Mutating a minibinder against a bacterial PARP-type domain

The binder covered an exposed strand edge on a bacterial PARP-type domain-containing protein, along with a largely hydrophobic patch formed by the neighbouring helices and loops.

Target sequence: MTNNDGIQCWFCGTGIEKEDTQAVEVSLRNLWSNEDDPPKQYFWLHSVCALEKLQGKGPKLDLDVFTDSR

Starting binder sequence: SPLEKLAQEMLKAIKARYSQERIKATFQRRLQNMFGQPVQVLDVRIEPFIDKETGRPRFRVPILFKNEKGKPFELTLIPSFEMLEEILQ

Co-folded model of the target and the binder:
């Protein structure tokens, strides 16, 4: 359990402090849906965790989740 | 404002060090690492802004890419300048 408002790092699973100005926001949306403004999925990571994720460490982010039915 | 000028100078420095082709290729490699599958990066933009909560410059990096089935996605990363430099090295 974390000491923030329930935002958990997508990589390590521990909480991200509200005051953490180095935390990284990532948003992802498909662009092939037939909507004007397709919904975004948001993820947050500690800065170190984001760098590790971009280096290919840890579980892979599954793009196929975003290619299933709407 | 002096902070907006600083953000623009930081962006200028990045563009002076890295060609658009290198930026796209680097993010293609990084996203392929992150997703564990091939992707094709079509466009990478680096947009400076002032973070309202801290009053400091940050960067918004929208990345347009396609998966191996040709379906387009947009991933937007909001790194610090230091993180952005680390990514591009």
């Amino acid at each position: 359990m974390t000491n923030n408002d329930g935002i958990q790092c997508w990589f390590c699973g521990t909480g991200i402090e509200k005051e953490d100005t180095q935390a990284v926001e990532v948003s992802l949306r498909n662009l092939w849906s037939n909507e004007d403004d397709p919904p975004k999925q948001y993820f947050w990571l500690h800065s170190v965790c984001a760098l590790e994720k971009l280096q290919g460490k840890g579980p892979k982010l599954d793009l196929d989740v975003f290619t299933d039915s709407r | 404002s002096p902070l907006e000028k600083l953000a623009q100078e930081m962006l200028k420095a990045i563009k002076a060090r890295y060609s658009q082709e290198r930026i796209k290729a680097t993010f293609q490699r990084r996203l392929q690492n992150m997703f564990g599958q091939p992707v094709q990066v079509l466009d990478v933009r680096i947009e400076p802004f002032i973070d309202k909560e801290t009053g400091r410059p940050r960067f918004r990096v929208p990345i347009l890419f396609k998966n191996e089935k040709g379906k387009p996605f947009e991933l937007t990363l909001i790194p610090s300048f230091e993180m952005l430099e680390e990514i591009l090295q």

The binder's third strand paired with the target backbone from E25 to L31. Its second helix lay against target K53, L54, L61 and L63, and its third against V24, A50, L51 and L54. All structures and binding changes here came from a model's assessment of each interface, and none was measured. Each trial mutated the reference, meaning the best binder so far, initially the starting design.

Trial 1 combined R30W, L75T and T76I. Binder R30 had rested on target L54, L75 on V26 and L28, and T76 had paired with the backbone of S27. Predicted binding was unchanged, and the reference stayed. W30 touched target K53 and L54 and hydrogen-bonded to the A50 backbone, while T75 traded its packing for a bond to the S27 backbone. I76 kept the strand pairing, which needs only main-chain atoms. Gains and losses may have cancelled.

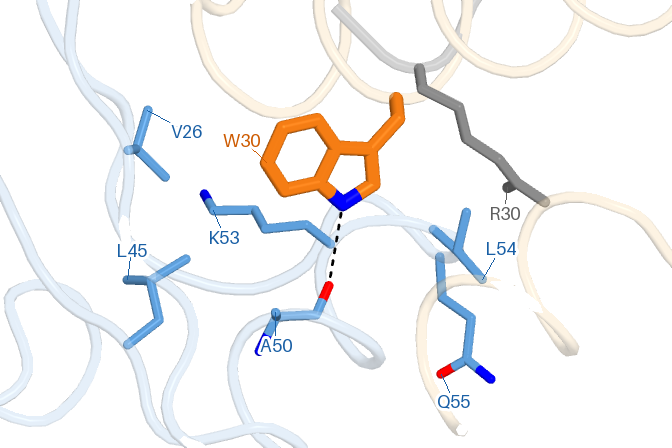
R30W near target A50, K53 and L54, with the old side chain gray, the new one orange and target residues blue. Dashes in these pictures mark polar contacts in a single prediction; the text follows the consensus of the predictions, so the two can differ.

Trial 2 made R58A and L75E. Binder R58 had hydrogen-bonded to the backbone of target T21 and A23, and L75 lay on V26 and L28. Computed binding fell sharply, and the model could not place the binder reliably. A carboxylate is costly to bury against valine and leucine, though losing the arginine's bonds may also have mattered.

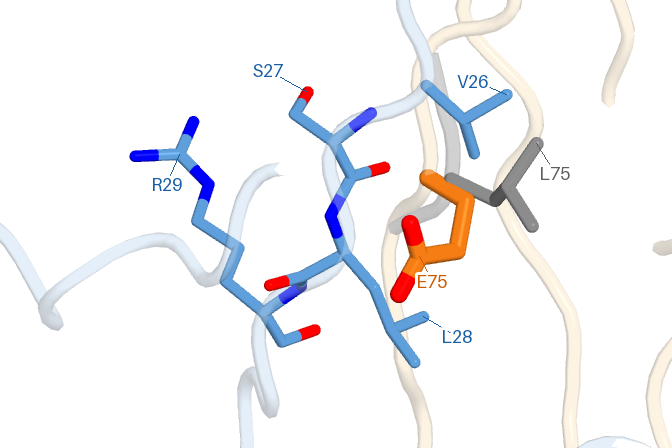
L75E laid onto the earlier pose, beside target V26, S27 and L28.

Trial 3 paired M34I with L64G. Binder M34 had touched target K53 and L61 and shared a backbone hydrogen bond with L61, whereas L64 only grazed L31. Computed binding held level. I34 kept the backbone bond and sat against target K53 and L54, and G64 made no lasting contact. Another sizeable hydrophobic residue apparently served as well as methionine.

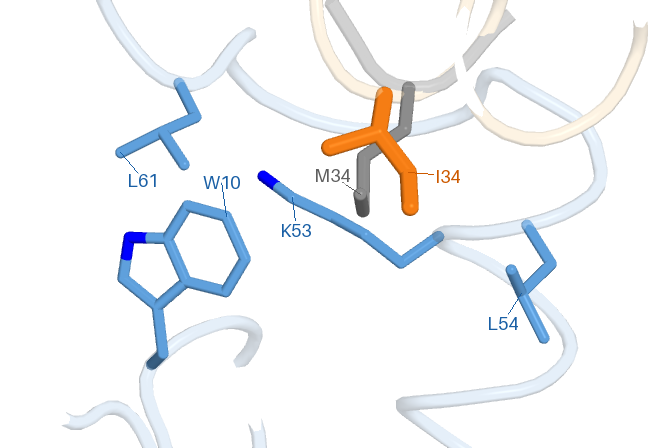
M34I among target W10, K53, L54 and L61.

Trial 4 introduced K71L and S80Q, where the binder's lysine had leaned on target W32 and its serine had brushed Q22. The variant was predicted to bind about as tightly as the reference. L71 still met W32, plausibly because leucine can replace lysine's aliphatic stem. Q80 reached target Q22 and bonded to the T21 backbone, with no evident net benefit.

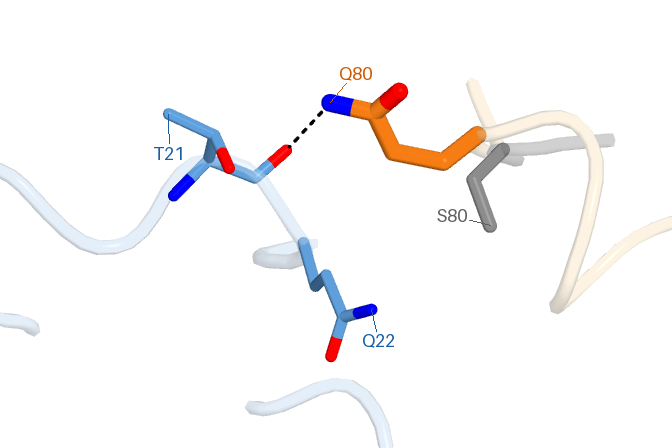
S80Q next to target T21 and Q22.

Trial 5 tested P72A and L77N. Binder P72 had nestled against target L31 and W32 and paired with the L31 backbone, while L77 touched V24. Predicted binding was greatly reduced, and no dependable pose emerged. Alanine lacks proline's rigid ring, and asparagine brings an amide to a nonpolar surface, so either end of the strand could have suffered.

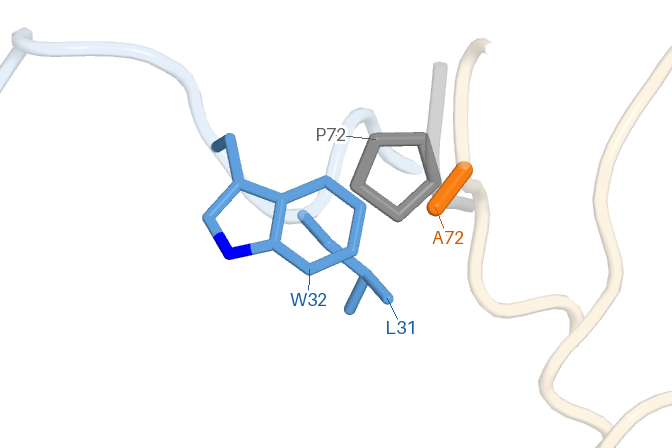
P72A with target L31 and W32.

In trial 6 the mutations were F35L and L75V. Binder F35 had covered target L61 and L63, and L75 covered V26 and L28. There was no appreciable change in computed binding. L35 retained only L61, and V75 just skimmed the target strand, while binder N33 and Q37 gained hydrogen bonds to the target backbone. Smaller side chains seemed acceptable at these two positions when they stayed hydrophobic.

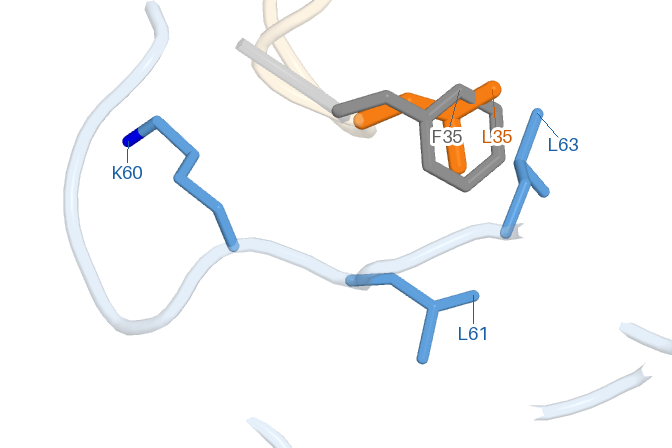
F35L beside target K60, L61 and L63.

Trial 7 brought together R30Q, E74Y and I78V. Binder R30 had touched target L54. E74 had lain along R29 and L31, with a backbone bond and a salt bridge to R29, and I78 had both paired with and leaned on E25. This variant was predicted to bind much more weakly. Q30 still touched L54 and both strand positions kept their backbone bonds, but V78 lost its packing and Y74 could not form the salt bridge. The missing charge pair was a plausible cause, although it was not tested alone.

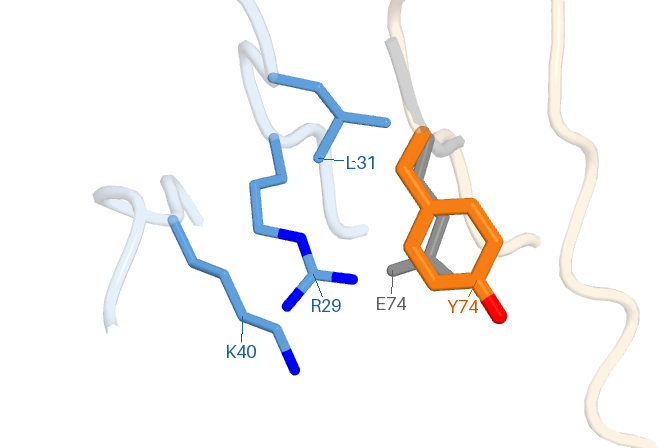
E74Y near target R29, L31 and K40.

Trial 8 made Q37H, L77G and I78L, at binder positions that had contacted target L63, V24 and E25, respectively. Computed binding went down steeply, leaving no trustworthy pose. I suspect the glycine most, since it removes a hydrophobic side chain and tends to destabilize a strand, but the other mutations could have contributed.

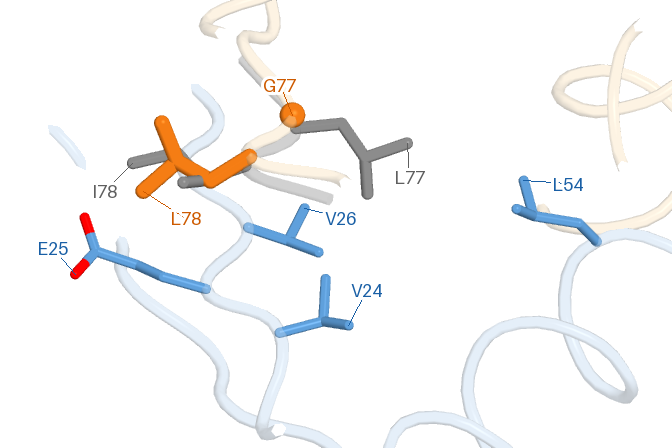
I78L and L77G laid onto the earlier pose, near target V24, E25, V26 and L54.

Trial 9 combined L3M, Q37E and I78V. Binder L3 had no regular target contact, Q37 rested on target L63, and I78 lay against E25. Predicted binding was improved, and this variant became the reference. M3 remained off the interface, E37 still touched L63, and V78 kept only the backbone bond to E25. Binder L77 now rested on target V26 instead of V24. These contacts did not explain the gain, but I78V alone now looked an unlikely cause of the drop in trial 7.

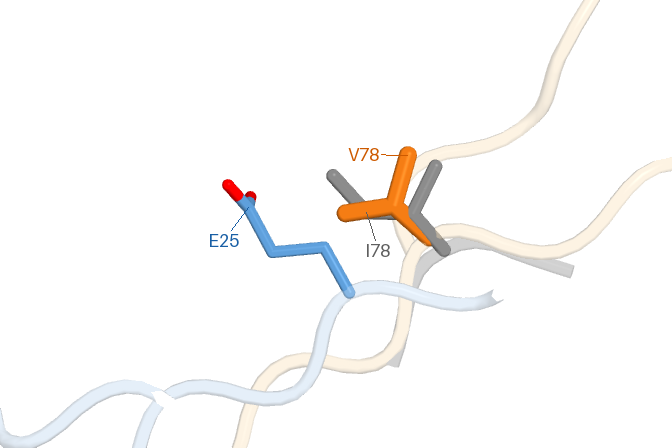
I78V beside target E25.

Trial 10 changed two binder loop residues with E53D and E68K, neither of which had been in steady touch with the target. Computed binding stayed where it was. The new side chains also made no persistent contact, which probably explains why even a charge reversal passed unnoticed.

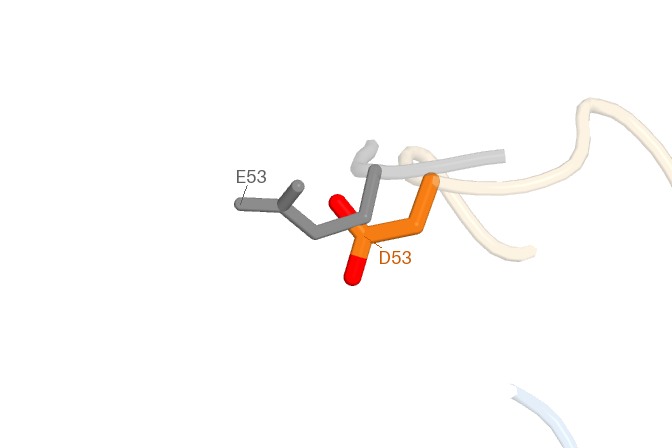
E53D, with no target residue close enough to be drawn.

Trial 11 tried L77R and I87A. Binder L77 had sat on target V26, and I87 on L54. The result was a large loss of predicted binding, with no credible placement of the binder. Arginine would put a charge against a nonpolar surface, while alanine would leave L54 less covered, and either could have been responsible.

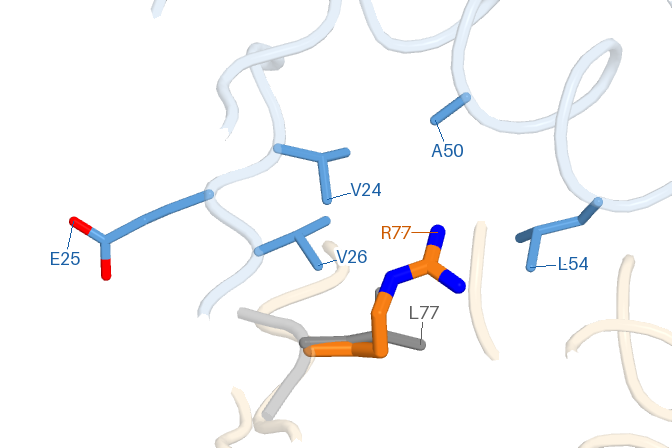
L77R laid onto the earlier pose, near target V24, V26, A50 and L54.

Trial 12 made R30F and M34D in the binder's second helix, where R30 touched target L54 and M34 bonded to the L61 backbone. Computed binding went down. F30 stayed on L54, and D34 kept the backbone bond and added a salt bridge to target K53, but several contacts elsewhere disappeared. The new charge pair may not have repaid the cost of putting aspartate among leucines, though R30F could share the blame.

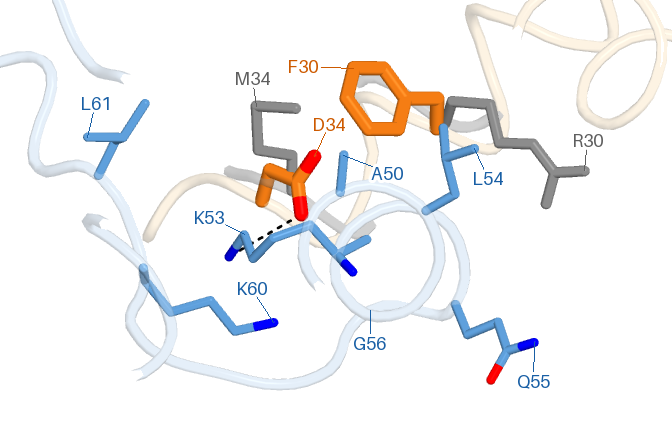
M34D and R30F near target K53, L54 and L61.

Trial 13 paired L75Q with E86R. Binder L75 had lain across target V26 and L28, and E86 against L51. Predicted binding was severely reduced, and the model settled on no convincing complex. As in trial 2, a long polar side chain faced hydrophobic strand residues, a seemingly poorer fit than the compact threonine of trial 1. The charge reversal at 86 remained another possible cause.

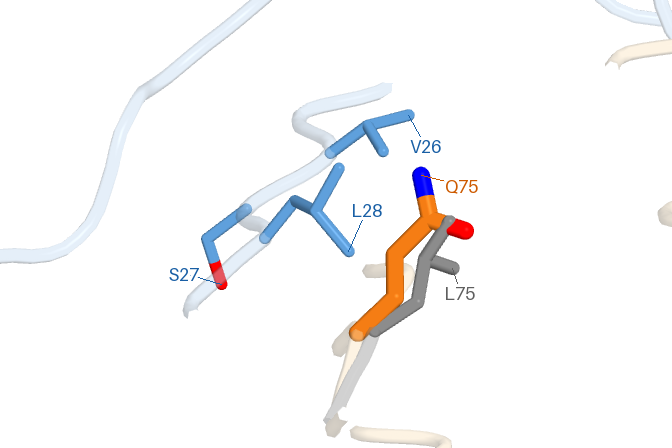
L75Q laid onto the earlier pose, against target V26, S27 and L28.

Trial 14 introduced R30Q, E37W and L75M, whose original side chains had touched target L54, L63, and the V26 and L28 pair, respectively. Predicted binding was essentially unchanged. Q30 and M75 preserved those contacts, while W37 met target F66 instead, and binder F35 and F65 lost touch with L63. Methionine's fit suggested that polarity mattered more than length at 75. With R30Q tolerated here, E74Y became the leading suspect for trial 7.

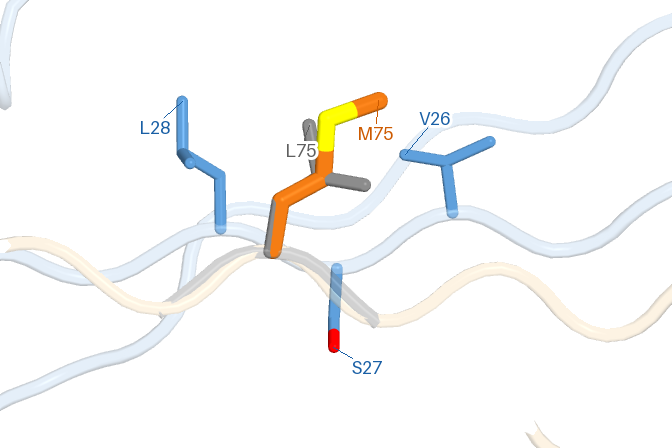
L75M over target V26, S27 and L28.

Trial 15 tested F65R and M83Y. Binder F65 had packed against target L28 and L63, and M83 against V24, A50 and L51. Computed binding dropped a long way, and the binder's position became uncertain. Arginine is a poor partner for two leucines, and a rigid tyrosine may not fit where flexible methionine did, but the two effects could not be separated.

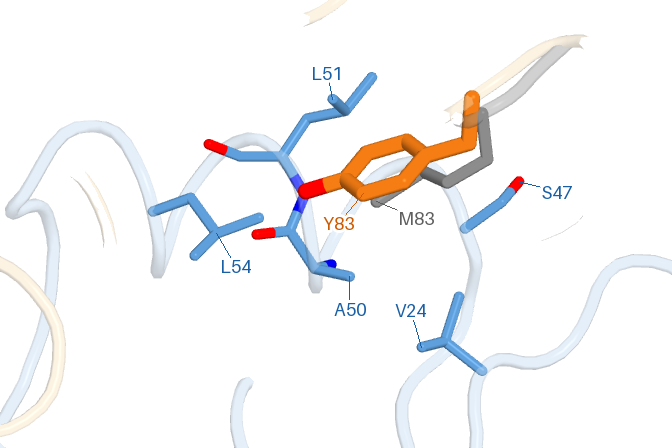
M83Y laid onto the earlier pose, among target V24, S47, A50, L51 and L54.

Trial 16 made R17N and P79A, at binder positions with no consistent target contact. The variant was predicted to bind more tightly and became the reference, carrying the trial 9 mutations with it. N17 stayed off the interface, A79 lightly touched target V24, and binder E74 gained packing on R29. Replacing proline restores a backbone NH and may have relaxed the end of the pairing strand, but the contacts explained little and R17N may have contributed.

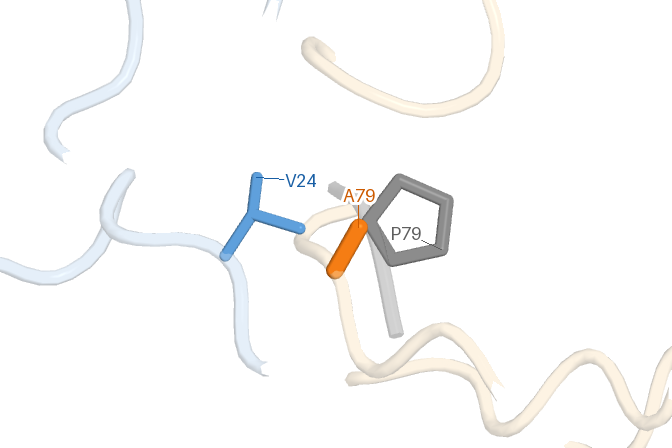
P79A next to target V24.

Trial 17 combined E37I, L77T and A79H. Binder E37 had touched target L63 while lying close to the like charge of D62, L77 rested on V26, and A79 grazed V24. Predicted binding was reduced. H79 packed against V24, but I37 hardly reached L63 and T77 only brushed the target strand. Losing leucine's coverage may have outweighed any relief of charge repulsion, in keeping with the other replacements at 77.

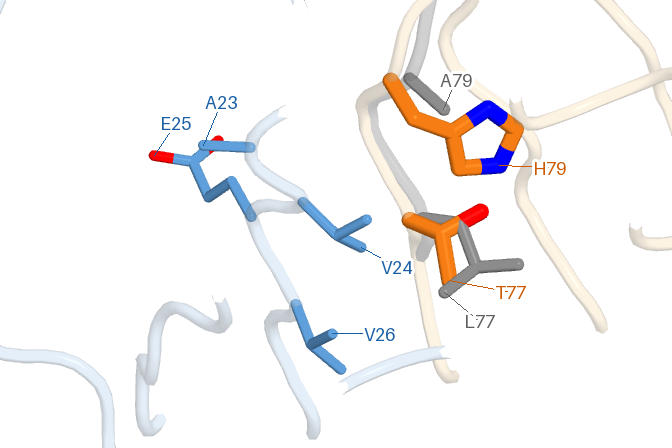
L77T and A79H along target A23, V24, E25 and V26.

Trial 18 made M34A, F73A and S80E. In this reference, binder M34 touched target W10, F73 contacted L28, N30, L63 and T67, and S80 hydrogen-bonded to Q22. The model predicted that the variant would bind more weakly. A34 touched target K53 and bonded to the L61 backbone, A73 scarcely met R29 and L31, and E80 lost the bond to Q22. Removing the ring that bridged the target's strand and helix seemed the likeliest cause, though all three sites changed partners.

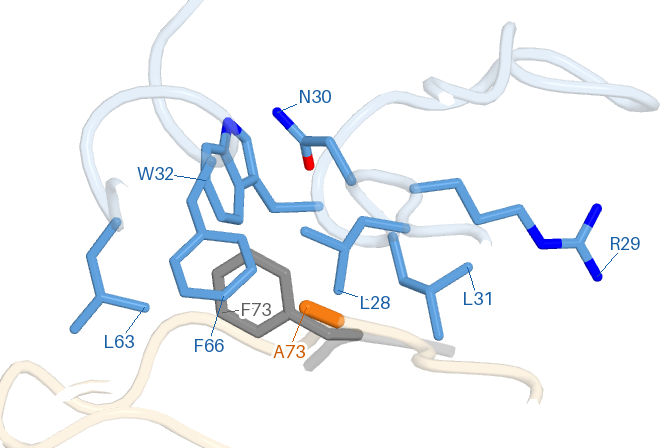
F73A among target L28, N30, L63 and F66.

Trial 19 paired F35L with E74D. Binder F35 had spanned target L28, L61 and L63, and E74 had held R29 and touched L31. Computed binding showed no real change, so the reference stood. L35 again kept only L61, while D74 retained the salt bridge, the backbone bond and the L31 contact. Set against the tyrosine of trial 7, this suggested that charge mattered more than reach at 74.

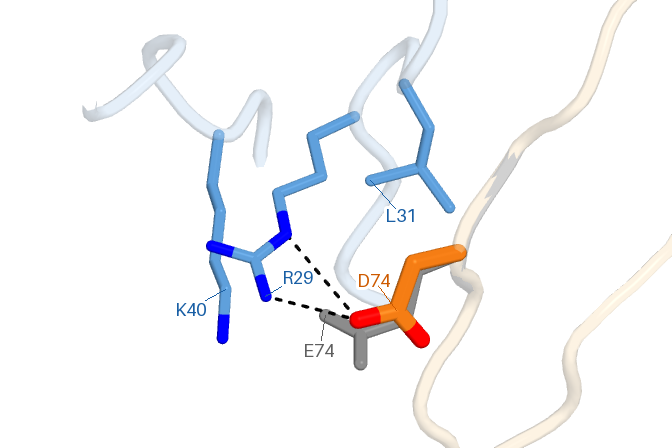
E74D with target R29, L31 and K40.

The best design was the one from trial 16, carrying L3M, R17N, Q37E, I78V and P79A. It had a confidently modelled interface and was predicted to bind much more tightly than the start, although no single mutation could be credited.

Final binder sequence: SPMEKLAQEMLKAIKANYSQERIKATFQRRLQNMFGEPVQVLDVRIEPFIDKETGRPRFRVPILFKNEKGKPFELTLVASFEMLEEILQ

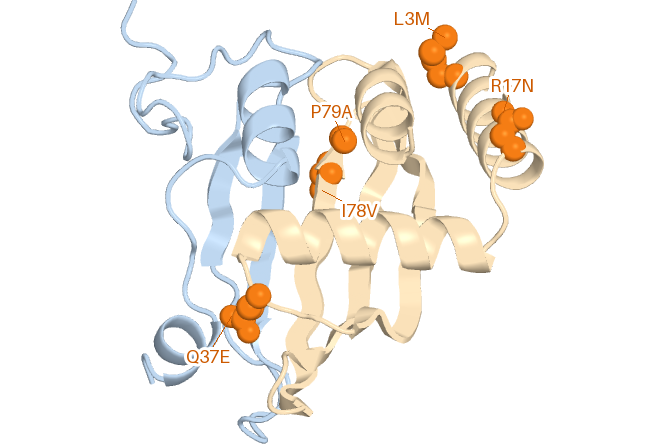
The final complex, with the target pale blue, the binder pale orange and the side chains that differ from the start as orange spheres.

For this target, the predictions favor a binder strand paired with the backbone from E25 to L31, with nonpolar side chains covering the adjoining patch. Binder position 77 did best as leucine against target V24 or V26. Position 75, over V26 and L28, accepted leucine, methionine, valine or compact threonine. Position 74 favored an acid of either length opposite target R29. Around that strand, the predictions favor keeping binder P72 against target L31 and W32, F65 and F73 against L28 and L63, M83 and I87 against the helix bearing L51 and L54, and R58 on the A23 backbone. Methionine or isoleucine suited binder position 34, and phenylalanine or leucine suited 35.

The changes to avoid, judging from mutations that were always tested in combination, are long polar side chains at 75, polar residues or glycine at 77, a charge at 65, loss of the acid at 74, and trimming the large hydrophobic residues to alanine. Extra hydrogen bonds or salt bridges did not reliably raise predicted binding, and both gains came from variants that left the central hydrophobic side chains and the strand pairing in place.